Nanobody design against an IS110-like transposase domain

The target is the Transposase IS110-like N-terminal domain-containing protein from Clostridia.

Target sequence: MNAVGIDVSKGKSMVAALRPFGEIVAKPFEVPHTSSGFHQLVDQLSSLDGSTRIIMEHTGRYYEPMARWLSDSGFFVSTVNPKLIKDYGNNTLRKVKTDKADSVKIARYALDNWQDLRQYTSMDIIRNQLKIMNHQFSFYMK

Starting nanobody (VHH), numbered sequentially along the chain: DVQLQESGGGLVQAGGSLRLSCAASGSILALFLLGWWRQAPGKEREFVARINRRGKTGLADSVKGRFTISIDSAENTLALQMNRLKPEDTAVYYCFAIGDGIYWGQGTQVTVSS

Predicted complex (target, then binder):
């Protein structure tokens, strides 16, 4: 079980990967929202052994192109309510202060809630198409 | 820019095997990721298998141990070997590839009769 937590921001994301027992598969690293950044991310994720799930918060508008691109690349992607991530952090008594730590918190949430993760689906893709963010989609396709 | 064409679909009895192929226009070795998706009638398209440039594979849990994905660089093709087929494997199977963009084939029908 590989939980990949992605903390999406404007123009970049922080990515961490964890396994059970607190094993760090990938320490937090930055992915620029460029074609080369996304290709490098796919290379790293496709090299992981075992079941892999990618988790990000569905807040703002910056997560949707990432969620769609990774889903189209054949990964299990789940988008979760930011409140669940916030409440999870409060219950564990760990307060994370950086983008690197936020990606780890998201990945840890995913490990603890693995069975409840809902896959980002074609209904979510249709919702994104209705919003029409062509320049962001073209950006990821370049 | 990259054109993908699937072949090898057909009708097969449950427990049988099929081998799908995907031919690419241009060098398949120039692609970062290749794989297969499938879509059954009235259902969402679902991931089946992927393979990266280093030959590392990933399979959906529903097909692990039954399906094998591979690249034949000499023939410039992507293959999906499907064994112990079940009626729930009935779908249109799509080849996909990631290069300078995401590319899809037109699909090939696989029908598994009980």
């Amino acid at each position: 079980m590989n939980a990949v937590g992605i903390d999406v921001s404007k123009g970049k994301s922080m990515v961490a990967a964890l396994r059970p027992f607190g094993e760090i598969v990938a320490k937090p690293f930055e992915v620029p929202h460029t074609s080369s950044g996304f290709h490098q991310l796919v290379d790293q994720l496709s090299s992981l052994d075992g079941s892999t799930r990618i988790i990000m918060e569905h807040t703002g508008r910056y997560y949707e192109p990432m969620a769609r691109w990774l889903s189209d690349s054949g990964f299990f992607v789940s988008t979760v309510n930011p409140k669940l991530i916030k409440d999870y952090g409060n219950n564990t008594l760990r307060k994370v202060k950086t983008d690197k730590a936020d990606s780890v918190k998201i990945a840890r949430y995913a490990l603890d809630n693995w069975q409840d993760l809902r896959q980002y689906t074609s209904m979510d893709i249709i919702r994104n198409q209705l919003k029409i963010m062509n320049h962001q989609f073209s950006f990821y396709m370049k | 820019d990259v054109q993908l064409q699937e072949s090898g679909g057909g009708l097969v009895q449950a427990g049988g095997s099929l081998r799908l192929s995907c031919a690419a226009s241009g060098s398949i070795l120039a692609l970062f990721l290749l794989g297969w998706w499938r879509q059954a009638p009235g259902k969402e398209r679902e991931f089946v298998a992927r393979i990266n440039r280093r030959g590392k594979t990933g399979l959906a849990d529903s097909v692990k141990g039954r399906f094998t994905i591979s690249i034949d660089s000499a023939e410039n093709t992507l293959a999906l070997q499907m064994n112990r087929l079940k009626p729930e494997d009935t779908a249109v199977y799509y080849c996909f590839a990631i290069g300078d963009g995401i590319y899809w084939g037109q699909g090939t029908q696989v029908t598994v009769s009980s």

All structures and binding outcomes here are computed predictions, and none has been measured.

Round 1 tries Phe32→Gln in the binder's CDR1, which underperforms the starting design in silico. Phe32 rests against His39 on a target helix, whereas the glutamine variant has no reliable bound position. Trading a flat ring for a flexible amide may remove a useful surface for the histidine to lie against. The starting design remains the incumbent, the best so far and the base for further mutations.

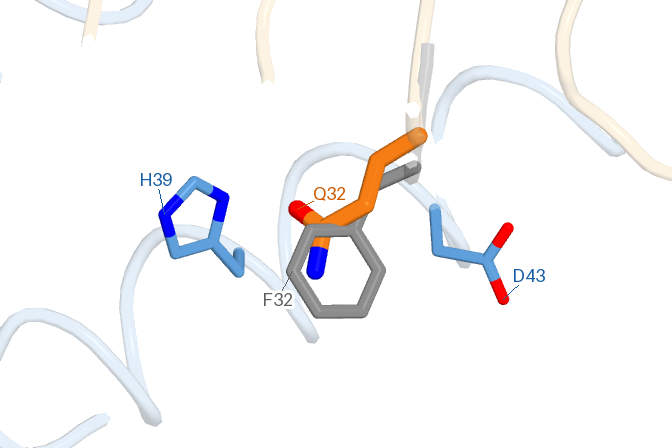
Phe32→Gln near target His39 and Asp43, with the old side chain in gray, the new one in orange and target residues in blue. Dashes in these pictures mark polar contacts in a single prediction; some don't hold up in repeat predictions, and the text doesn't count them.

Round 2, Phe32→Tyr + Arg53→Trp, is expected to reduce affinity and is dropped. Tyrosine keeps the ring that meets target His39 but adds a hydroxyl, while tryptophan adds bulk at a CDR2 position with no steady target contact. The complex becomes uncertain, and either mutation could be responsible.

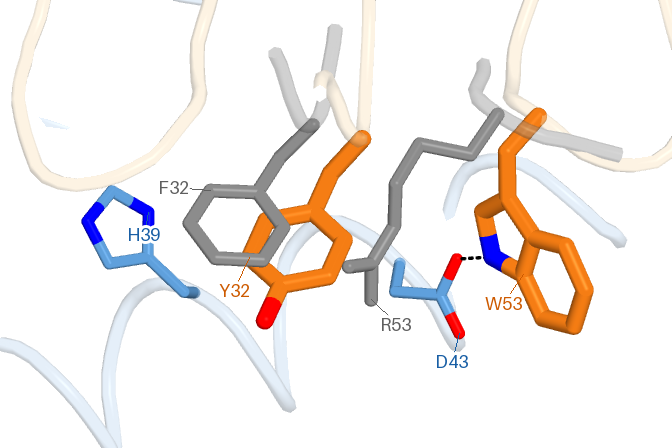
Phe32→Tyr + Arg53→Trp, with target His39 and Asp43.

In round 3, Leu33→Phe + Phe96→Leu underperforms in silico. In the incumbent, CDR1 Leu33 touches target Val42 and Ser73, and CDR3 Phe96 also meets Ser73. The variant cannot be placed with confidence. Enlarging one side chain and shrinking the other may spoil their fit around the serine, even though both stay hydrophobic.

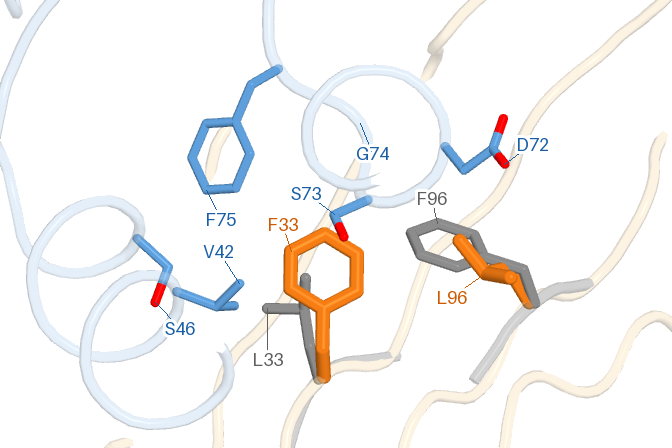
Leu33→Phe + Phe96→Leu laid onto the incumbent's pose, near target Val42 and Ser73.

Round 4 brings Arg50→Ser + Asp100→Ser, and the pair is expected to reduce affinity. CDR2 Arg50 hydrogen-bonds to the backbone of target Gly74 and lies against Phe75, while CDR3 Asp100 only grazes His39. No dependable complex emerges. Serine is probably too short to reach the target loop as arginine does, although the two mutations are not tested separately.

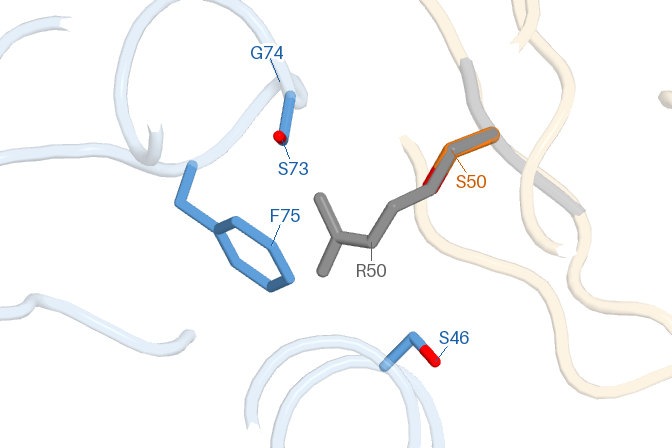
Arg50→Ser laid onto the incumbent's pose, beside target Gly74 and Phe75.

Round 5, Ile102→Val in CDR3, performs about the same as the incumbent in silico. Isoleucine contacts target Trp69 and Asp72, and valine, one carbon smaller, only brushes Trp69. Close hydrophobic contact here therefore seems to contribute little. The incumbent keeps its place.

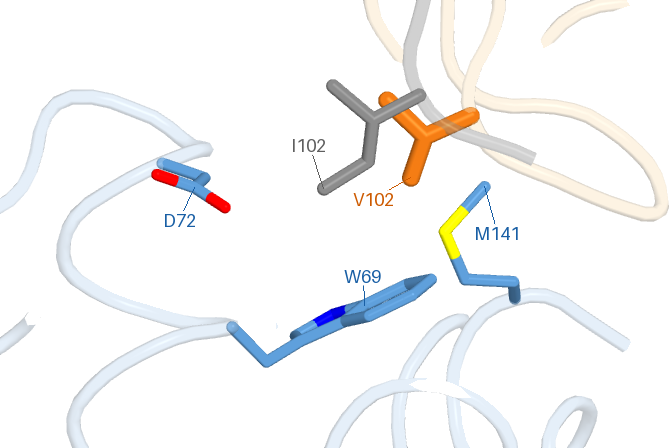
Ile102→Val, with target Trp69 and Asp72.

For round 6 the mutations are Arg50→Val + Arg54→Tyr, both in CDR2, and they underperform in silico. Valine cannot make Arg50's side-chain hydrogen bond to target Gly74. Tyrosine displaces an arginine that bonds to Ser47 and the backbone of Asp43. The variant's placement is unresolved, plausibly because two long hydrogen-bond donors go at once.

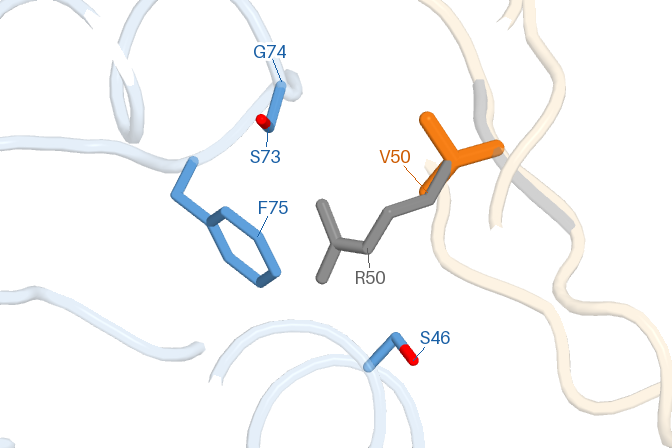
Arg50→Val laid onto the incumbent's pose, near target Ser73, Gly74 and Phe75.

Round 7 pairs Asn52→Arg + Asp100→His, which is expected to reduce affinity. CDR2 Asn52 sits close to the target helix and hydrogen-bonds to Ser46 and Ser47, while Asp100 is peripheral. The prediction settles on no clear complex. Arginine may be too long for the space at position 52, but an effect of the histidine cannot be excluded.

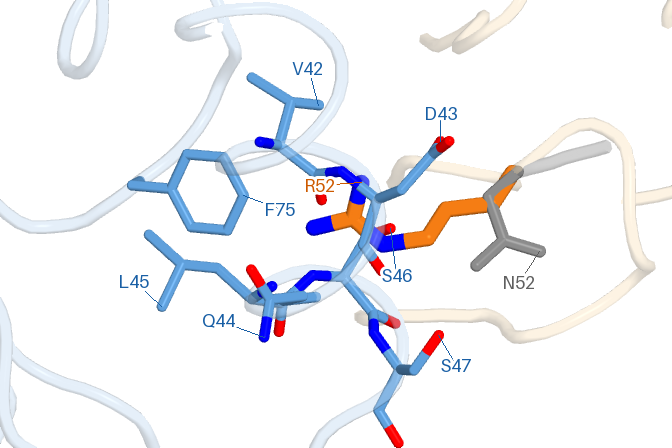
Asn52→Arg laid onto the incumbent's pose, among target Asp43, Ser46 and Ser47.

The round 8 variant, Phe32→His + Gly101→Val, underperforms in silico and is set aside. Histidine offers target His39 a smaller, more polar ring. Gly101 has no steady target contact, but a branched residue there could restrict the shape of CDR3. With no trustworthy bound structure, the contacts do not show which mutation matters.

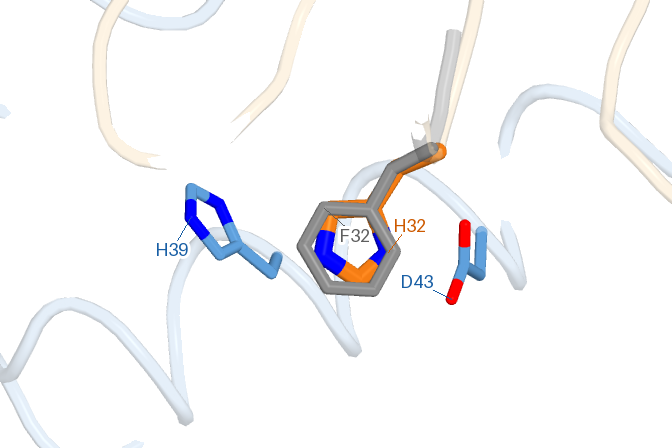
Phe32→His, with target His39 and Asp43.

In round 9, Asn52→Asp + Arg53→Tyr is expected to reduce affinity. Aspartate keeps asparagine's size but loses the amide donor facing target Ser46 and Ser47, and Arg53 has no regular contact to lose. The binding mode becomes uncertain. Repulsion between the new negative charge and nearby target Asp43 is one possible cause.

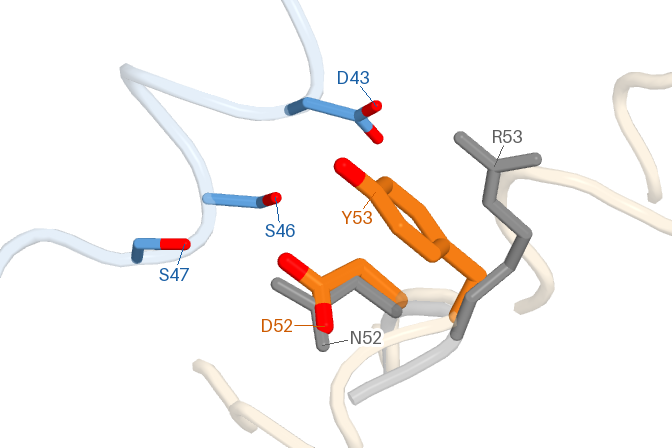
Asn52→Asp + Arg53→Tyr laid onto the incumbent's pose, with target Asp43, Ser46 and Ser47.

Round 10 tests Asn52→Leu + Ile102→Thr, which outperforms in silico and becomes the incumbent. Leu52 gives up the hydrogen bonds to target Ser46 and Ser47 and lies against Asp43. Thr102 keeps only a faint contact with Asp72.

The binder also shifts on the target. Its Phe32 gains contact with Val42, Lys56 meets Ser46, and framework Glu44 hydrogen-bonds to Thr121. Meanwhile Leu33 leaves Val42, Arg54 loses its bond to Ser47, and Lys56 loses its salt bridge to target Asp49. The gain may come from this reseating as a whole and cannot be assigned to either mutation, but Asn52's hydrogen bonds appear dispensable.

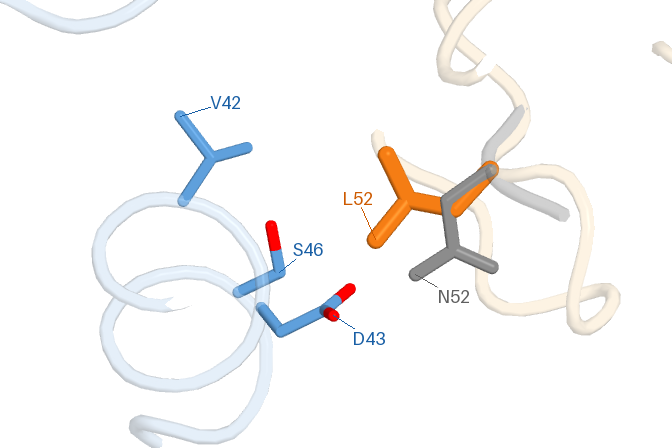
Asn52→Leu with the old binder laid onto the new pose, near target Val42, Asp43 and Ser46.

Round 11, Ile98→Val + Asp100→Trp in CDR3, underperforms by a wide margin in silico. In the incumbent, Ile98 nestles against target Trp69 and Ser73, while Asp100 just reaches Ser35. The variant has no convincing bound arrangement. Valine may leave a gap at position 98, or tryptophan may be too bulky for the edge of the site.

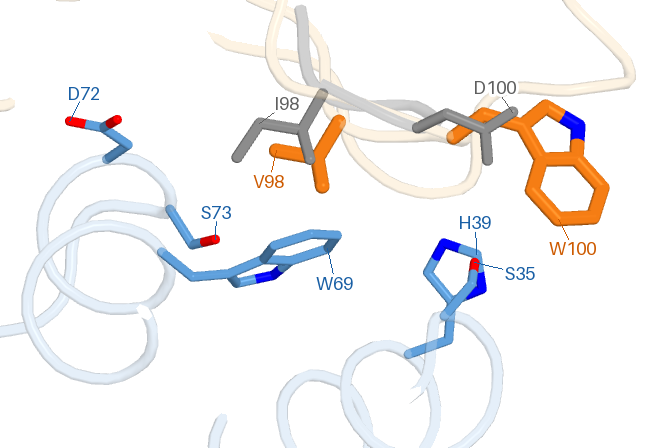
Ile98→Val + Asp100→Trp, with target Ser35, Trp69 and Ser73.

Round 12 introduces Lys56→Leu + Gly99→Leu, which is expected to enhance affinity greatly, and both mutations are carried forward. In CDR2, Lys56 touches target Ser46, whereas Leu56 covers both Ser46 and Ser47, and Leu52 now reaches Ser46 too. The lysine has already lost its salt bridge, so a nonpolar side chain plausibly suits this stretch of helix better.

In CDR3, Leu99 keeps glycine's backbone hydrogen bond to target His39 and may stiffen the loop. Binder Leu33 loses its contact with Ser73, and Glu44 its bond to Thr121. How the gain divides between the two mutations is unknown.

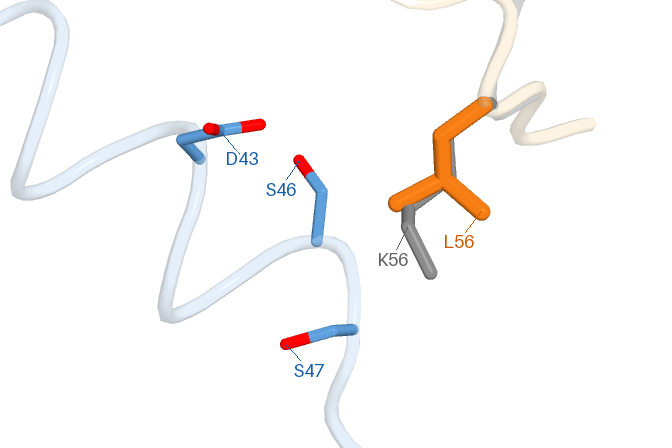
Lys56→Leu, with target Asp43, Ser46 and Ser47.

With round 13 comes Phe32→Leu + Thr102→Phe, expected to reduce affinity sharply. In the incumbent, Phe32 lies against target His39 and Val42, and Thr102 now sits against Asp72 and hydrogen-bonds to it. The variant finds no well-defined position. Leucine removes the ring, and phenylalanine puts a large nonpolar group where a hydroxyl meets an acidic residue. Either could account for the drop.

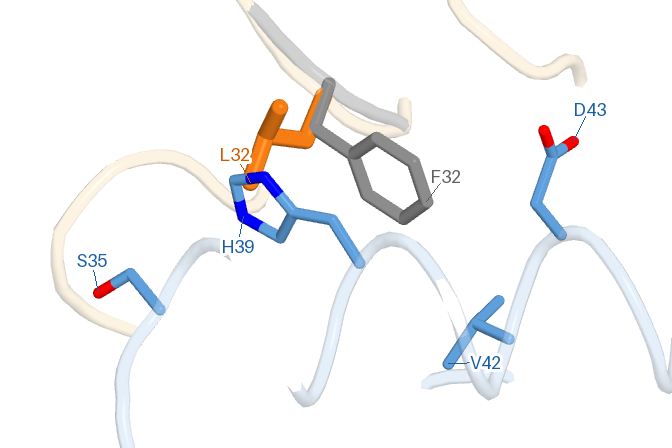
Phe32→Leu laid onto the incumbent's pose, near target His39, Val42 and Asp43.

Round 14 makes Phe32→His alone, and it outperforms in silico, giving a new incumbent. His32 preserves the contacts with target His39 and Val42 and adds hydrogen bonds to Asp43 and the backbone of His39. A ring that also carries polar nitrogens seems well matched to this mixed surface. The different result in round 8 may reflect the accompanying Gly101→Val or the earlier design and pose.

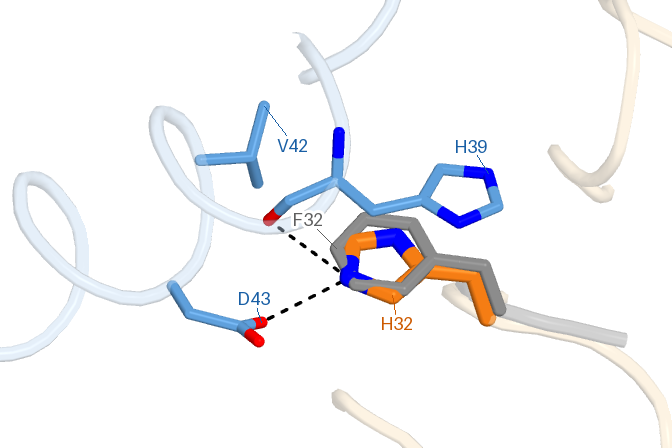
Phe32→His, with target His39, Val42 and Asp43.

In round 15, Ile98→Asn + Gly101→Met underperforms heavily in silico and is discarded. Ile98 fits against target Trp69, Asp72 and Ser73, and Gly101 lightly touches Trp69. No reliable complex is predicted for the variant. Asparagine probably fills the isoleucine's space poorly, and methionine may crowd the tryptophan or distort CDR3.

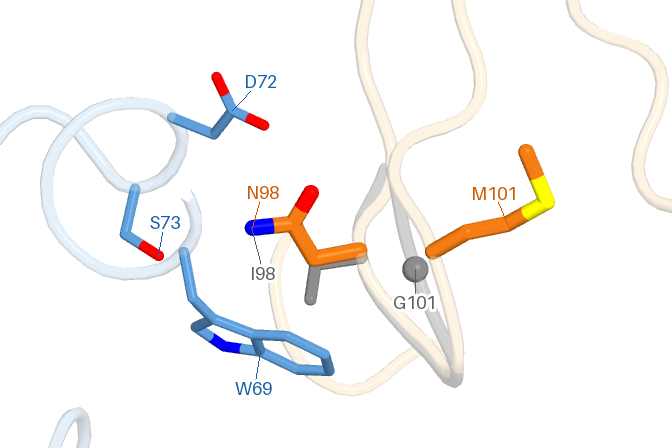
Ile98→Asn + Gly101→Met laid onto the incumbent's pose, with target Trp69, Asp72 and Ser73.

The best design overall is the round 14 incumbent, which carries Phe32→His + Asn52→Leu + Lys56→Leu + Gly99→Leu + Ile102→Thr. It far outperforms the starting design in silico, and its interface is predicted with confidence.

Final sequence: DVQLQESGGGLVQAGGSLRLSCAASGSILALHLLGWWRQAPGKEREFVARILRRGLTGLADSVKGRFTISIDSAENTLALQMNRLKPEDTAVYYCFAILDGTYWGQGTQVTVSS

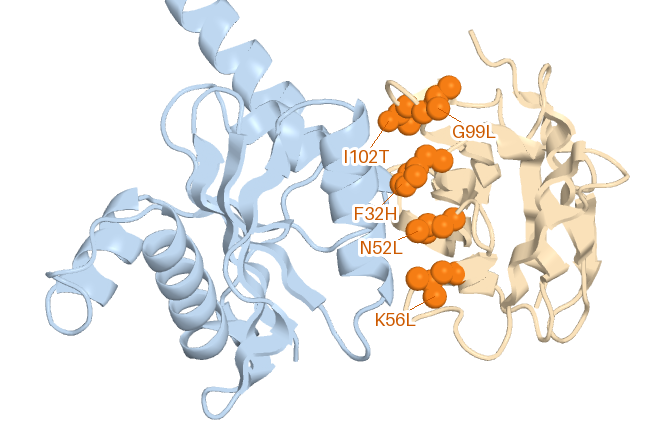
The whole final complex, with the target in pale blue, the binder in pale orange and the side chains that differ from the start as orange spheres.

The predictions favor a binder that spans two patches of this target. On the helical face from His39 to Ser47, they favor a hydrogen-bonding ring at binder position 32, where histidine is the only individually demonstrated gain. Leucines at 52 and 56 cover target Asp43, Ser46 and Ser47, and the backbone of binder residue 99 bonds to His39.

On the patch from Trp69 to Phe75, the predictions favor keeping the hydrophobic Ile98 against the helix and a small residue at 102, such as threonine with its hydroxyl bonded to Asp72. The long Arg50 bonds to the backbone of target Ser73 and lies against Phe75. Framework Trp37 meets Ser71 and Asp72 and framework Phe47 meets Gly74, though neither is varied here.

The predictions disfavor glutamine at binder position 32. They also go against variants with leucine or tyrosine at 32, a short residue at 50, a charge at 52, a smaller or polar residue at 98, a replacement for Asp100 or Gly101, or a bulky ring at 102. Each of these comes paired with another mutation, so they are cautions rather than isolated effects.